# A Nanobody at the Loops of a Nucleotide Pyrophosphohydrolase

The target is a (deoxy)nucleoside triphosphate pyrophosphohydrolase from Saccharicrinis aurantiacus, and the binder is a nanobody of 112 residues.

Target sequence: MNEIHVSCAIIIKNDKILLAQRSINMQHPLLFEFPGGKIEENESPEESIQREIIEELSCTITIHEKLPLFRHNYNNRAIVLHPFICHIKTGTAVNLEHRQIVWSEFNKLSTFEWVEADIAIYEYLTEKYTTLKNECFKDDY

Starting nanobody: EVQLVESGGGLVQAGGSLRLSCVASGIDISIHVMAWYRQPPGNERDWVATIYRDETGYADSVKGRFTVSRDNAKNTLYLQMNSLEPEDTATYYCWDYPSKIWGQGTLVTVSS

Modelled complex:
Amino acid sequence: MNEIHVSCAIIIKNDKILLAQRSINMQHPLLFEFPGGKIEENESPEESIQREIIEELSCTITIHEKLPLFRHNYNNRAIVLHPFICHIKTGTAVNLEHRQIVWSEFNKLSTFEWVEADIAIYEYLTEKYTTLKNECFKDDY
Amino acid sequence: EVQLVESGGGLVQAGGSLRLSCVASGIDISIHVMAWYRQPPGNERDWVATIYRDETGYADSVKGRFTVSRDNAKNTLYLQMNSLEPEDTATYYCWDYPSKIWGQGTLVTVSS
Repeated sequence: MNEIHVSCAIIIKNDKILLAQRSINMQHPLLFEFPGGKIEENESPEESIQREIIEELSCTITIHEKLPLFRHNYNNRAIVLHPFICHIKTGTAVNLEHRQIVWSEFNKLSTFEWVEADIAIYEYLTEKYTTLKNECFKDDY
Repeated sequence: EVQLVESGGGLVQAGGSLRLSCVASGIDISIHVMAWYRQPPGNERDWVATIYRDETGYADSVKGRFTVSRDNAKNTLYLQMNSLEPEDTATYYCWDYPSKIWGQGTLVTVSS
């Protein structure tokens, strides 16, 4: 069985998550995904996502947390997603490869049309975000 | 009810051309993201081309040879396939992204 390992970044800023819309010239065109890509030979998942974010968004990231692996099966092939919660370290996210990038509120993630492999991840994030809010952690001014 | 019906497939020699049609009912294709996919024998469905309003996109393997278009008055999506190669042999499907409906497919066989 073929497994393809893919890293992806959940970039959080100001309580929003960065989403990327695939271009019309990509497979699964015009669907939303977390930015990232295939993990290359001799590359750790962490090295992969740092490289991919520079390539796709022209910025660097700090990895805050590694989430559980998510597996999605396509017929004869499995995609194994390595998701990382990240913050921007240097620079500003600039769309280099996608149709667009969008900063979305956590509670609006379900309103997008998603790449199928990424659905389980955003659902996990929605539950995780709700748990954090239920722990009564808010910034107050 | 949304329905997509593909037609125009057949047997063609390498280097030849075919035009596939996908007649839609129950949707307005002029405002939908629509695509052609193909499934070679024994393989997964592969993306071929997408159309959305005035934009089109193509897989690298077909770029320059295939053209996706539509006739909004007939609610019909087209795929013009030129310079066909044996590797283009597949069942071709149209796909409507908003409704997530496939057609039944039309077989294209390209002989060497």

The site centres on the target's stretch from Ile24 to Leu31, a loop running into a strand, where polar residues mingle with the hydrophobic Ile24, Pro29, Leu30 and Leu31. Its borders include Asn75, Arg99 and Glu113. Numbering is sequential along each chain and follows no antibody scheme.

The structures are predicted, and every verdict on binding is calculated from their interfaces, with nothing measured. A script chooses the substitutions, and each candidate is compared with the baseline, the best design up to that point.

In the starting model, the binder's Val33 and Tyr52 rest on target Leu30, its Trp47 lies along the loop, and its Tyr97 covers Pro29 and Leu31. Binder Glu55 and Lys100 form salt bridges with Arg99 and Glu113, respectively.

## CDR2 beside Asn25 and Arg99

The first candidate changes Tyr52 to Phe, Glu55 to Asp and Tyr58 to Leu. Of the two designs, baseline and candidate, the better predicted binder is the baseline. The candidate has no reliable placement, so its contacts cannot be read. Aspartate keeps the charge of glutamate but is a carbon shorter, and may struggle to reach target Arg99. The binder's Tyr58 also has a backbone hydrogen bond with Asn25 at stake.

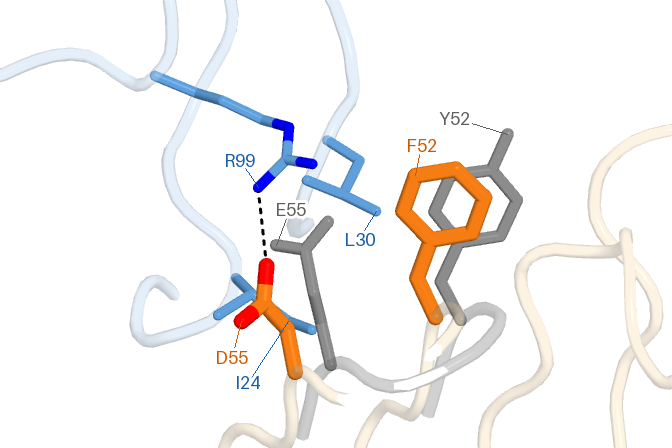
Tyr52 to Phe and Glu55 to Asp near target Ile24, Leu30 and Arg99, with old side chains in gray, new ones in orange and target residues in blue. The close-ups each come from a single predicted structure, whose polar contacts are dashed; some don't hold up in repeat predictions, and the text doesn't count them.

Changing Glu55 to Asn, Thr56 to Ser and Gly57 to Thr leaves the nanobody a weaker predicted binder. Its position on the target is again uncertain. Neutral asparagine cannot form the salt bridge with Arg99, and threonine adds a branched side chain where glycine only grazes target Ile24 and Asn25. Either could contribute.

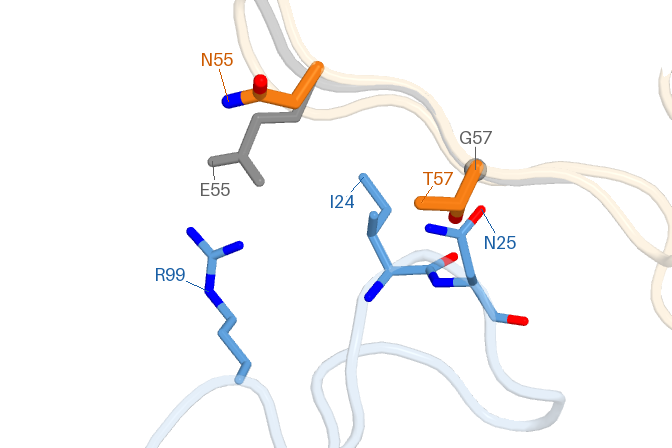
Gly57 to Thr and Glu55 to Asn, laid onto the baseline pose, with target Ile24, Asn25 and Arg99.

## The surface around Pro29

Carrying Thr50 to Ser, Tyr97 to Pro and Ser99 to Asn, the binder is expected to attach far more firmly. The smaller Ser50 still meets target Ile24 and Pro29, Pro97 still covers Pro29 and Leu31, and position 99 has no lasting contact before or after.

The gains appear elsewhere. Binder Val33 reaches Pro29, while the framework's Tyr37 and Glu44 hydrogen-bond to the backbones of target His28 and Arg77, respectively. Smaller side chains may let the nanobody settle closer, though no single substitution can be credited. This candidate becomes the baseline.

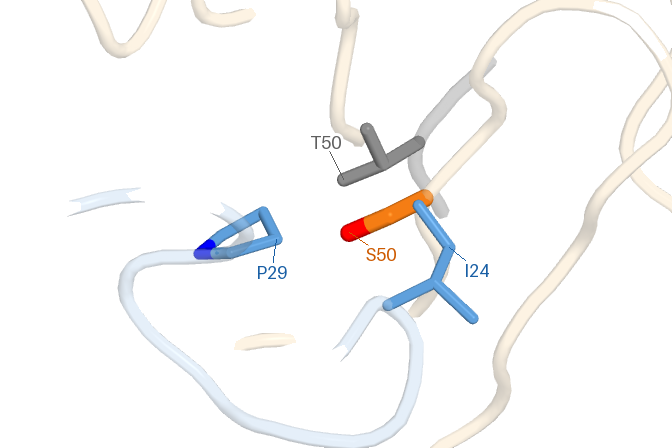
Thr50 to Ser beside target Ile24 and Pro29.

Next come Tyr52 to Phe, Pro97 to Gln and Pro98 to Lys, which together are predicted to strengthen binding. Phe52 keeps the contact with target Leu30 but gives up the tyrosine's contact with Arg99. Gln97 stays against Leu31 and hydrogen-bonds to the backbone of Pro29. Lys98 finds no steady partner, whereas the proline touched Glu113.

The binder also loses the Tyr37 hydrogen bond and the packing of Ser50, so the contacts do not readily explain the gain. All three substitutions are carried forward.

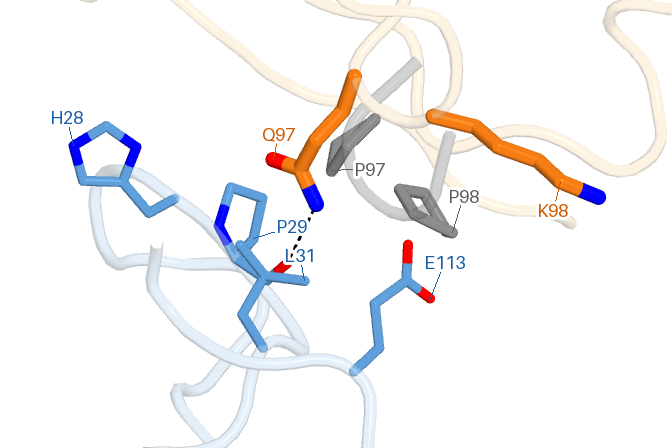
Pro97 to Gln and Pro98 to Lys with target His28, Pro29, Leu31 and Glu113.

## The Ile24 edge

The combination of Thr56 to Ser, Gly57 to Ser and Tyr58 to Val counts as a heavy loss for predicted binding. Ser57 actually gains contact, lying against target Ile24 and Asn25 and hydrogen-bonding to the latter. However, Ser56 and Val58 give up their predecessors' light touch on Asn25, and framework Trp47 loses Met26. A new hydrogen bond may be poor compensation for disturbing the fit along the loop.

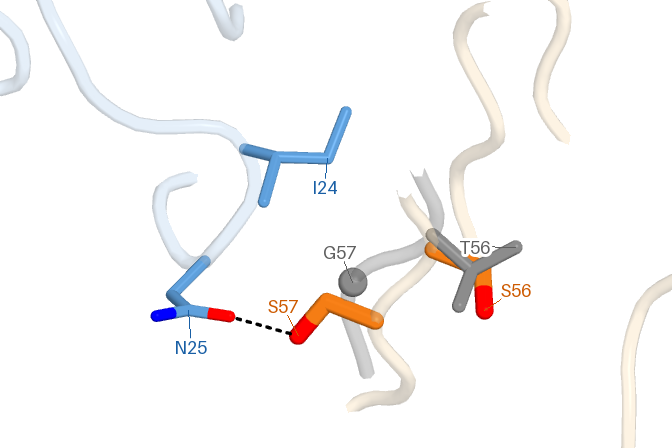
Gly57 to Ser and Thr56 to Ser beside target Ile24 and Asn25.

With Ser50 to Asp, Glu55 to Phe and Tyr58 to Glu, the modelled hold on the target is far looser than the baseline's. No dependable pose emerges. Glu55 both leans on target Ile24 and pairs with Arg99, and phenylalanine cannot reproduce that ion pair. Asp50 would also put a charge beside the nonpolar Ile24 and Pro29.

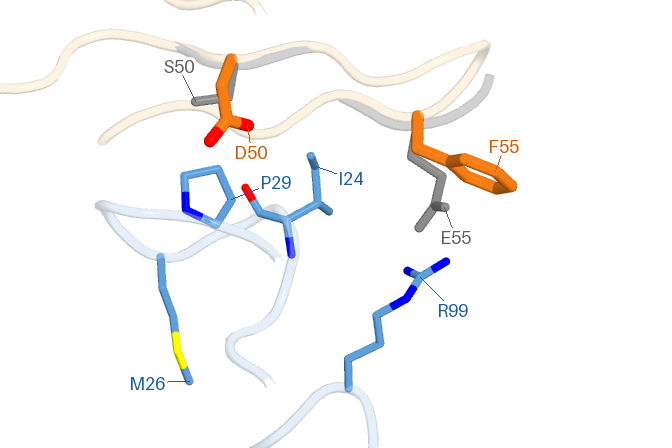
Glu55 to Phe and Ser50 to Asp, laid onto the baseline pose, with target Ile24, Met26, Pro29 and Arg99.

Between the baseline and a candidate with Ser50 to Thr, Arg53 to Glu and Lys100 to Ser, the prediction favors the baseline by a wide margin. The candidate cannot be placed with confidence, and the old contacts explain little. Binder Ser50 only brushes Ile24 and Pro29, Arg53 has no steady partner, and Lys100 just reaches Glu116. Removing two positive charges and adding a negative one may be unfavorable near the target's Glu113 and Glu116.

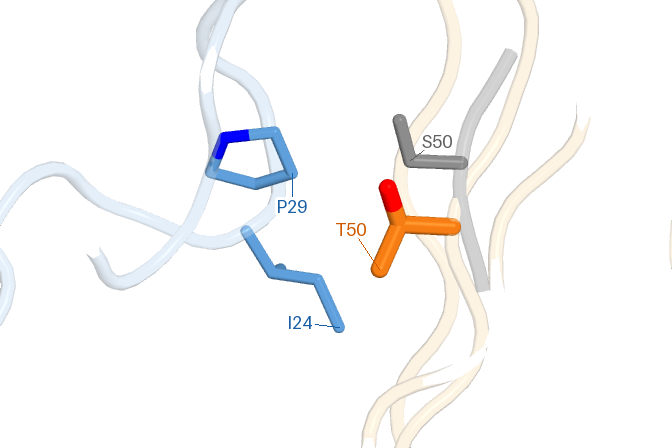
Ser50 to Thr with target Ile24 and Pro29.

## CDR3 over Leu30 and Leu31

Changing Ile51 to Arg, Gln97 to Pro and Lys98 to Phe makes the nanobody a stronger binder in the model. Arg51, like the isoleucine, only skims target Ile24. Pro97 trades the glutamine's hydrogen bond for packing against Pro29 and keeps Leu31. Phe98 lies against Leu30, Leu31 and Glu113, where the lysine had no stable contact.

Elsewhere, binder Tyr37 regains its bond to the His28 backbone, Ser50 returns to Ile24, and Glu44 meets Asn75. Covering the leucines with an aromatic ring is a plausible source of the gain, although it is not tested alone. This candidate is the new baseline.

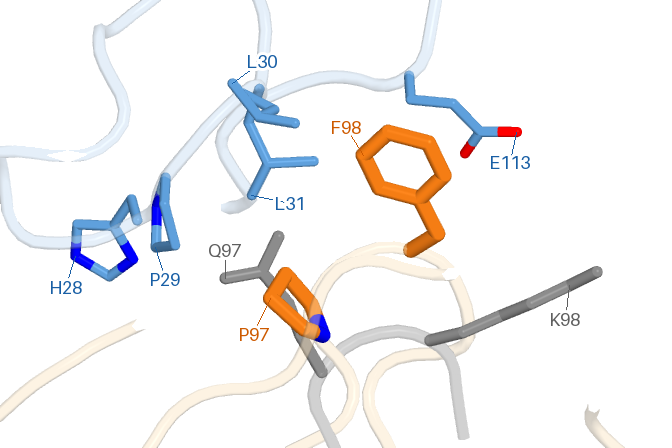
Gln97 to Pro and Lys98 to Phe with target His28, Pro29, Leu30, Leu31 and Glu113.

Bearing Phe52 to Tyr, Pro97 to Arg and Phe98 to Lys, the binder is predicted to attach much less firmly. Tyr52 keeps the contact with target Leu30. Arg97 looks well connected, with a hydrogen bond to the Pro29 backbone, contact with both leucines and a salt bridge to Glu113.

Yet Lys98 replaces none of the phenylalanine's packing, binder Val33 leaves Pro29, and both Tyr37 and Trp95 lose His28. The long arginine may make its own contacts at the expense of its neighbours' fit.

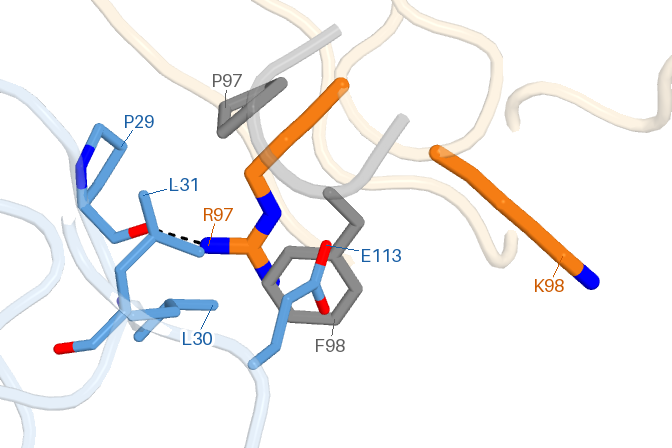
Pro97 to Arg and Phe98 to Lys with target Pro29, Leu30, Leu31 and Glu113.

## The charged flanks

Together, Glu55 to Val, Thr56 to Trp and Lys100 to Asn are computed to weaken binding sharply. The nanobody adopts a different pose, with Val55 against target Leu96, Trp56 grazing it and Asn100 just reaching Thr90. Gone are the salt bridge from Glu55 to Arg99 and the contacts of Lys100, which hydrogen-bonds to the Trp114 backbone and rests against Glu116 in the baseline. These charged side chains may help fix the binder's orientation.

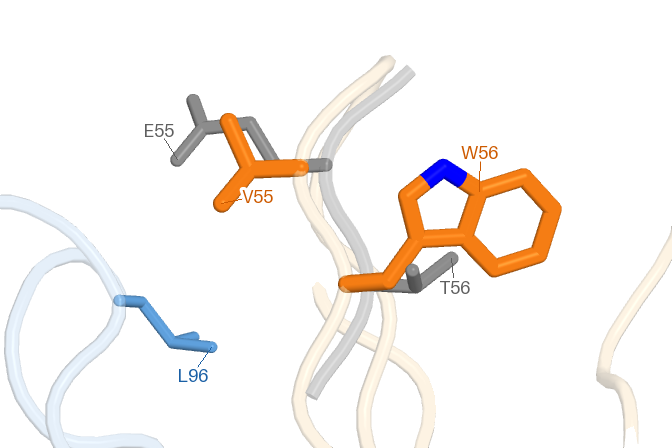
Glu55 to Val and Thr56 to Trp near target Leu96, with the baseline binder laid onto the new pose.

## Along the loop from Ile24 to Leu31

The set of Ser50 to Lys, Gly57 to Phe and Phe98 to Tyr rates as a large setback for predicted binding. The model finds no convincing placement. Lysine and phenylalanine need much more room beside target Ile24 than serine and glycine do. Tyr98 adds only a hydroxyl to the ring covering the leucines, and its effect cannot be separated from theirs.

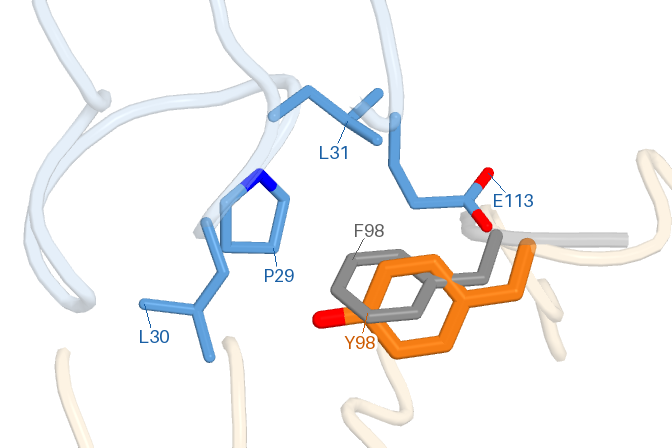
Phe98 to Tyr, laid onto the baseline pose, with target Pro29, Leu30, Leu31 and Glu113.

Judged against the baseline, a candidate with Val33 to Tyr, Ser50 to Arg and Gly57 to Leu has a much looser predicted grip. Its pose is unresolved. Binder Val33 ordinarily fits against Pro29 and Leu30, and Ser50 against Ile24 and Pro29. All three replacements are larger, which suggests crowding against the target loop.

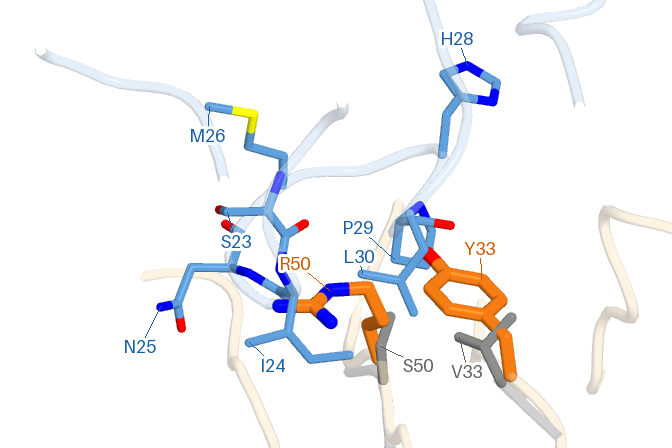
Val33 to Tyr and Ser50 to Arg, laid onto the baseline pose, along the target loop including Ile24, His28, Pro29 and Leu30.

When Gly57 to Arg, Pro97 to Ile and Phe98 to Tyr are set against the baseline, the baseline is by far the better modelled binder. The candidate yields no trustworthy complex. Isoleucine is nonpolar enough for target Pro29 and Leu31, but lacks the ring with which proline constrains the backbone. Arginine at the glycine position beside Ile24 is an equally plausible cause.

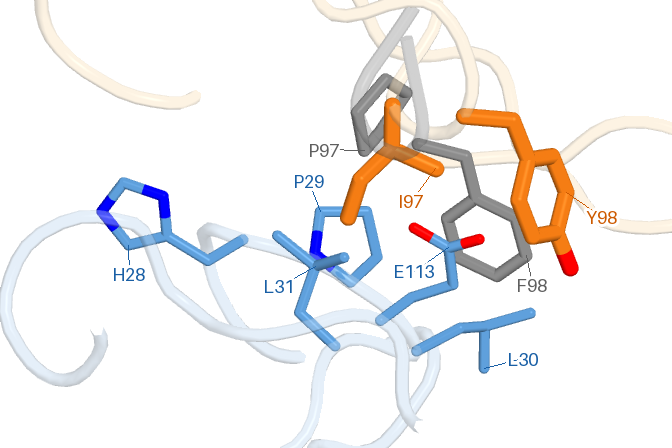
Phe98 to Tyr and Pro97 to Ile, laid onto the baseline pose, with target His28 through Leu31 and Glu113.

Changing Glu55 to Tyr, Thr56 to Lys and Gly57 to Asp leaves a far weaker predicted binder. There is no secure pose to inspect. Tyrosine removes the charge that pairs with target Arg99, while the other substitutions bring charges to positions that lightly touch Ile24 and Asn25. Asp57, two residues along, does not appear to stand in for Glu55.

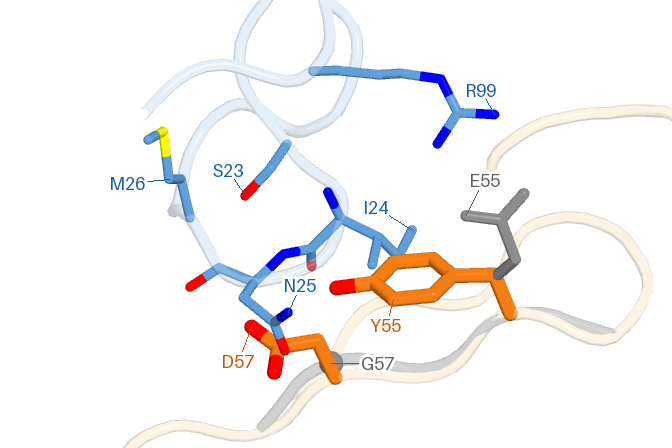
Glu55 to Tyr and Gly57 to Asp, laid onto the baseline pose, with target Ser23 through Met26 and Arg99.

With Val33 to Met, Gly57 to Tyr and Pro97 to Asp, the nanobody is expected to attach far less firmly. It moves to another surface, where Met33 meets target Phe70 and Tyr124, and Tyr57 meets Phe70 and Arg71. Asp97 hydrogen-bonds to Tyr124 and pairs with Lys128, but sits near the like charge of Glu65. Added bulk and a carboxylate probably suit the original patch around Pro29 poorly.

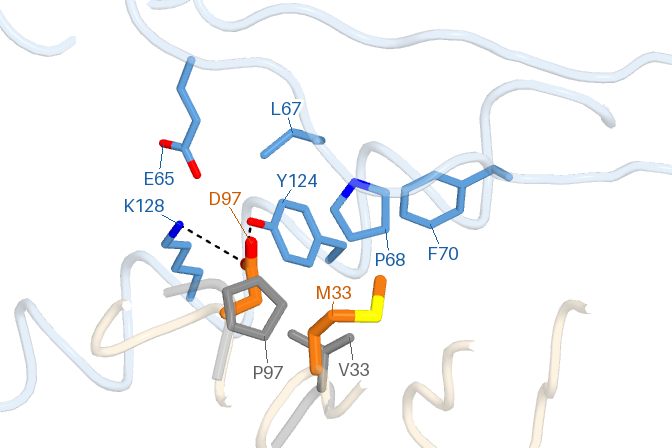
Pro97 to Asp and Val33 to Met near target Glu65, Phe70, Tyr124 and Lys128, with the baseline binder laid onto the new pose.

The substitutions Ser50 to Thr, Thr56 to Ile and Pro97 to Gln are predicted to weaken binding greatly. The placement is too uncertain to show what becomes of the contacts with target Ile24, Pro29 and Leu31. Thr50 and Gln97 each occur in an earlier baseline, so neither rules out the pose alone. Their effect may depend on neighbours such as Phe98, or Ile56 may be responsible.

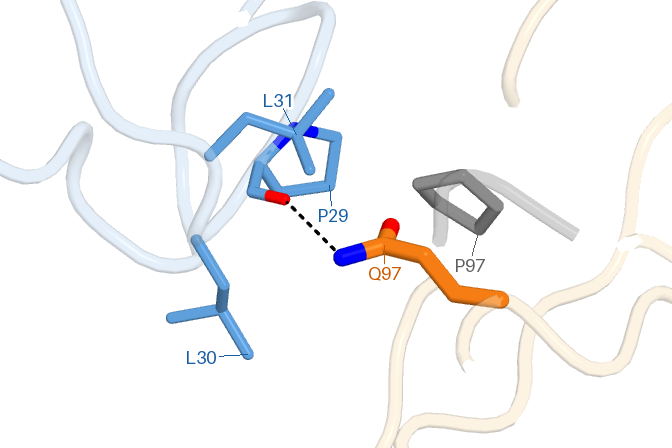
Pro97 to Gln with target Pro29, Leu30 and Leu31.

## The interface as a whole

The best design is the baseline established by Ile51 to Arg, Gln97 to Pro and Lys98 to Phe. Relative to the start, it carries Ser50, Arg51, Phe52, Pro97, Phe98 and Asn99. It is predicted to bind far better than the starting nanobody, although its modelled interface is only moderately certain.

Final nanobody: EVQLVESGGGLVQAGGSLRLSCVASGIDISIHVMAWYRQPPGNERDWVASRFRDETGYADSVKGRFTVSRDNAKNTLYLQMNSLEPEDTATYYCWDPFNKIWGQGTLVTVSS

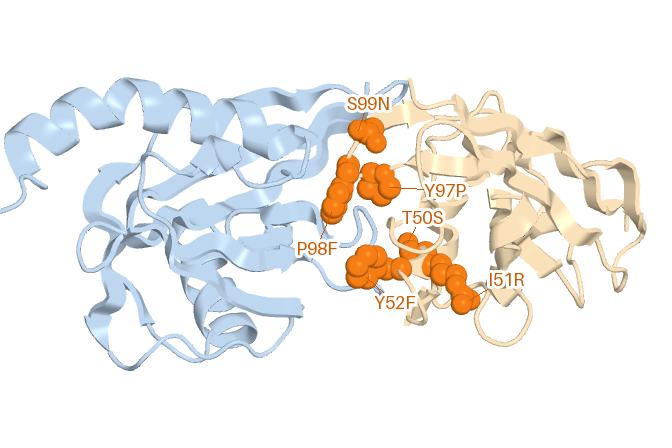
The final complex, with the target in pale blue, the binder in pale orange and the side chains that differ from the start as orange spheres.

The predictions favor close, nonpolar cover for the target's Pro29, Leu30 and Leu31, supplied by compact side chains at binder positions 33 and 97 and aromatic rings at 52 and 98. Beside target Ile24, they favor a small serine at 50 and glycine at 57. Binder Trp47 and Trp95 lie along the loop, Tyr37 bonds to the His28 backbone, and Glu44 engages Asn75 and Asn76. At the flanks, the preferred designs keep Glu55 paired with Arg99 and Lys100 reaching Trp114 and Glu116.

The predictions disfavor candidates that enlarge positions 33, 50 or 57, put a charge at 97, or replace Glu55 or Lys100. Because substitutions always come in groups, these preferences are inferences. Taken together, they favor preserving the fit of the whole surface over adding a hydrogen bond or salt bridge at one position.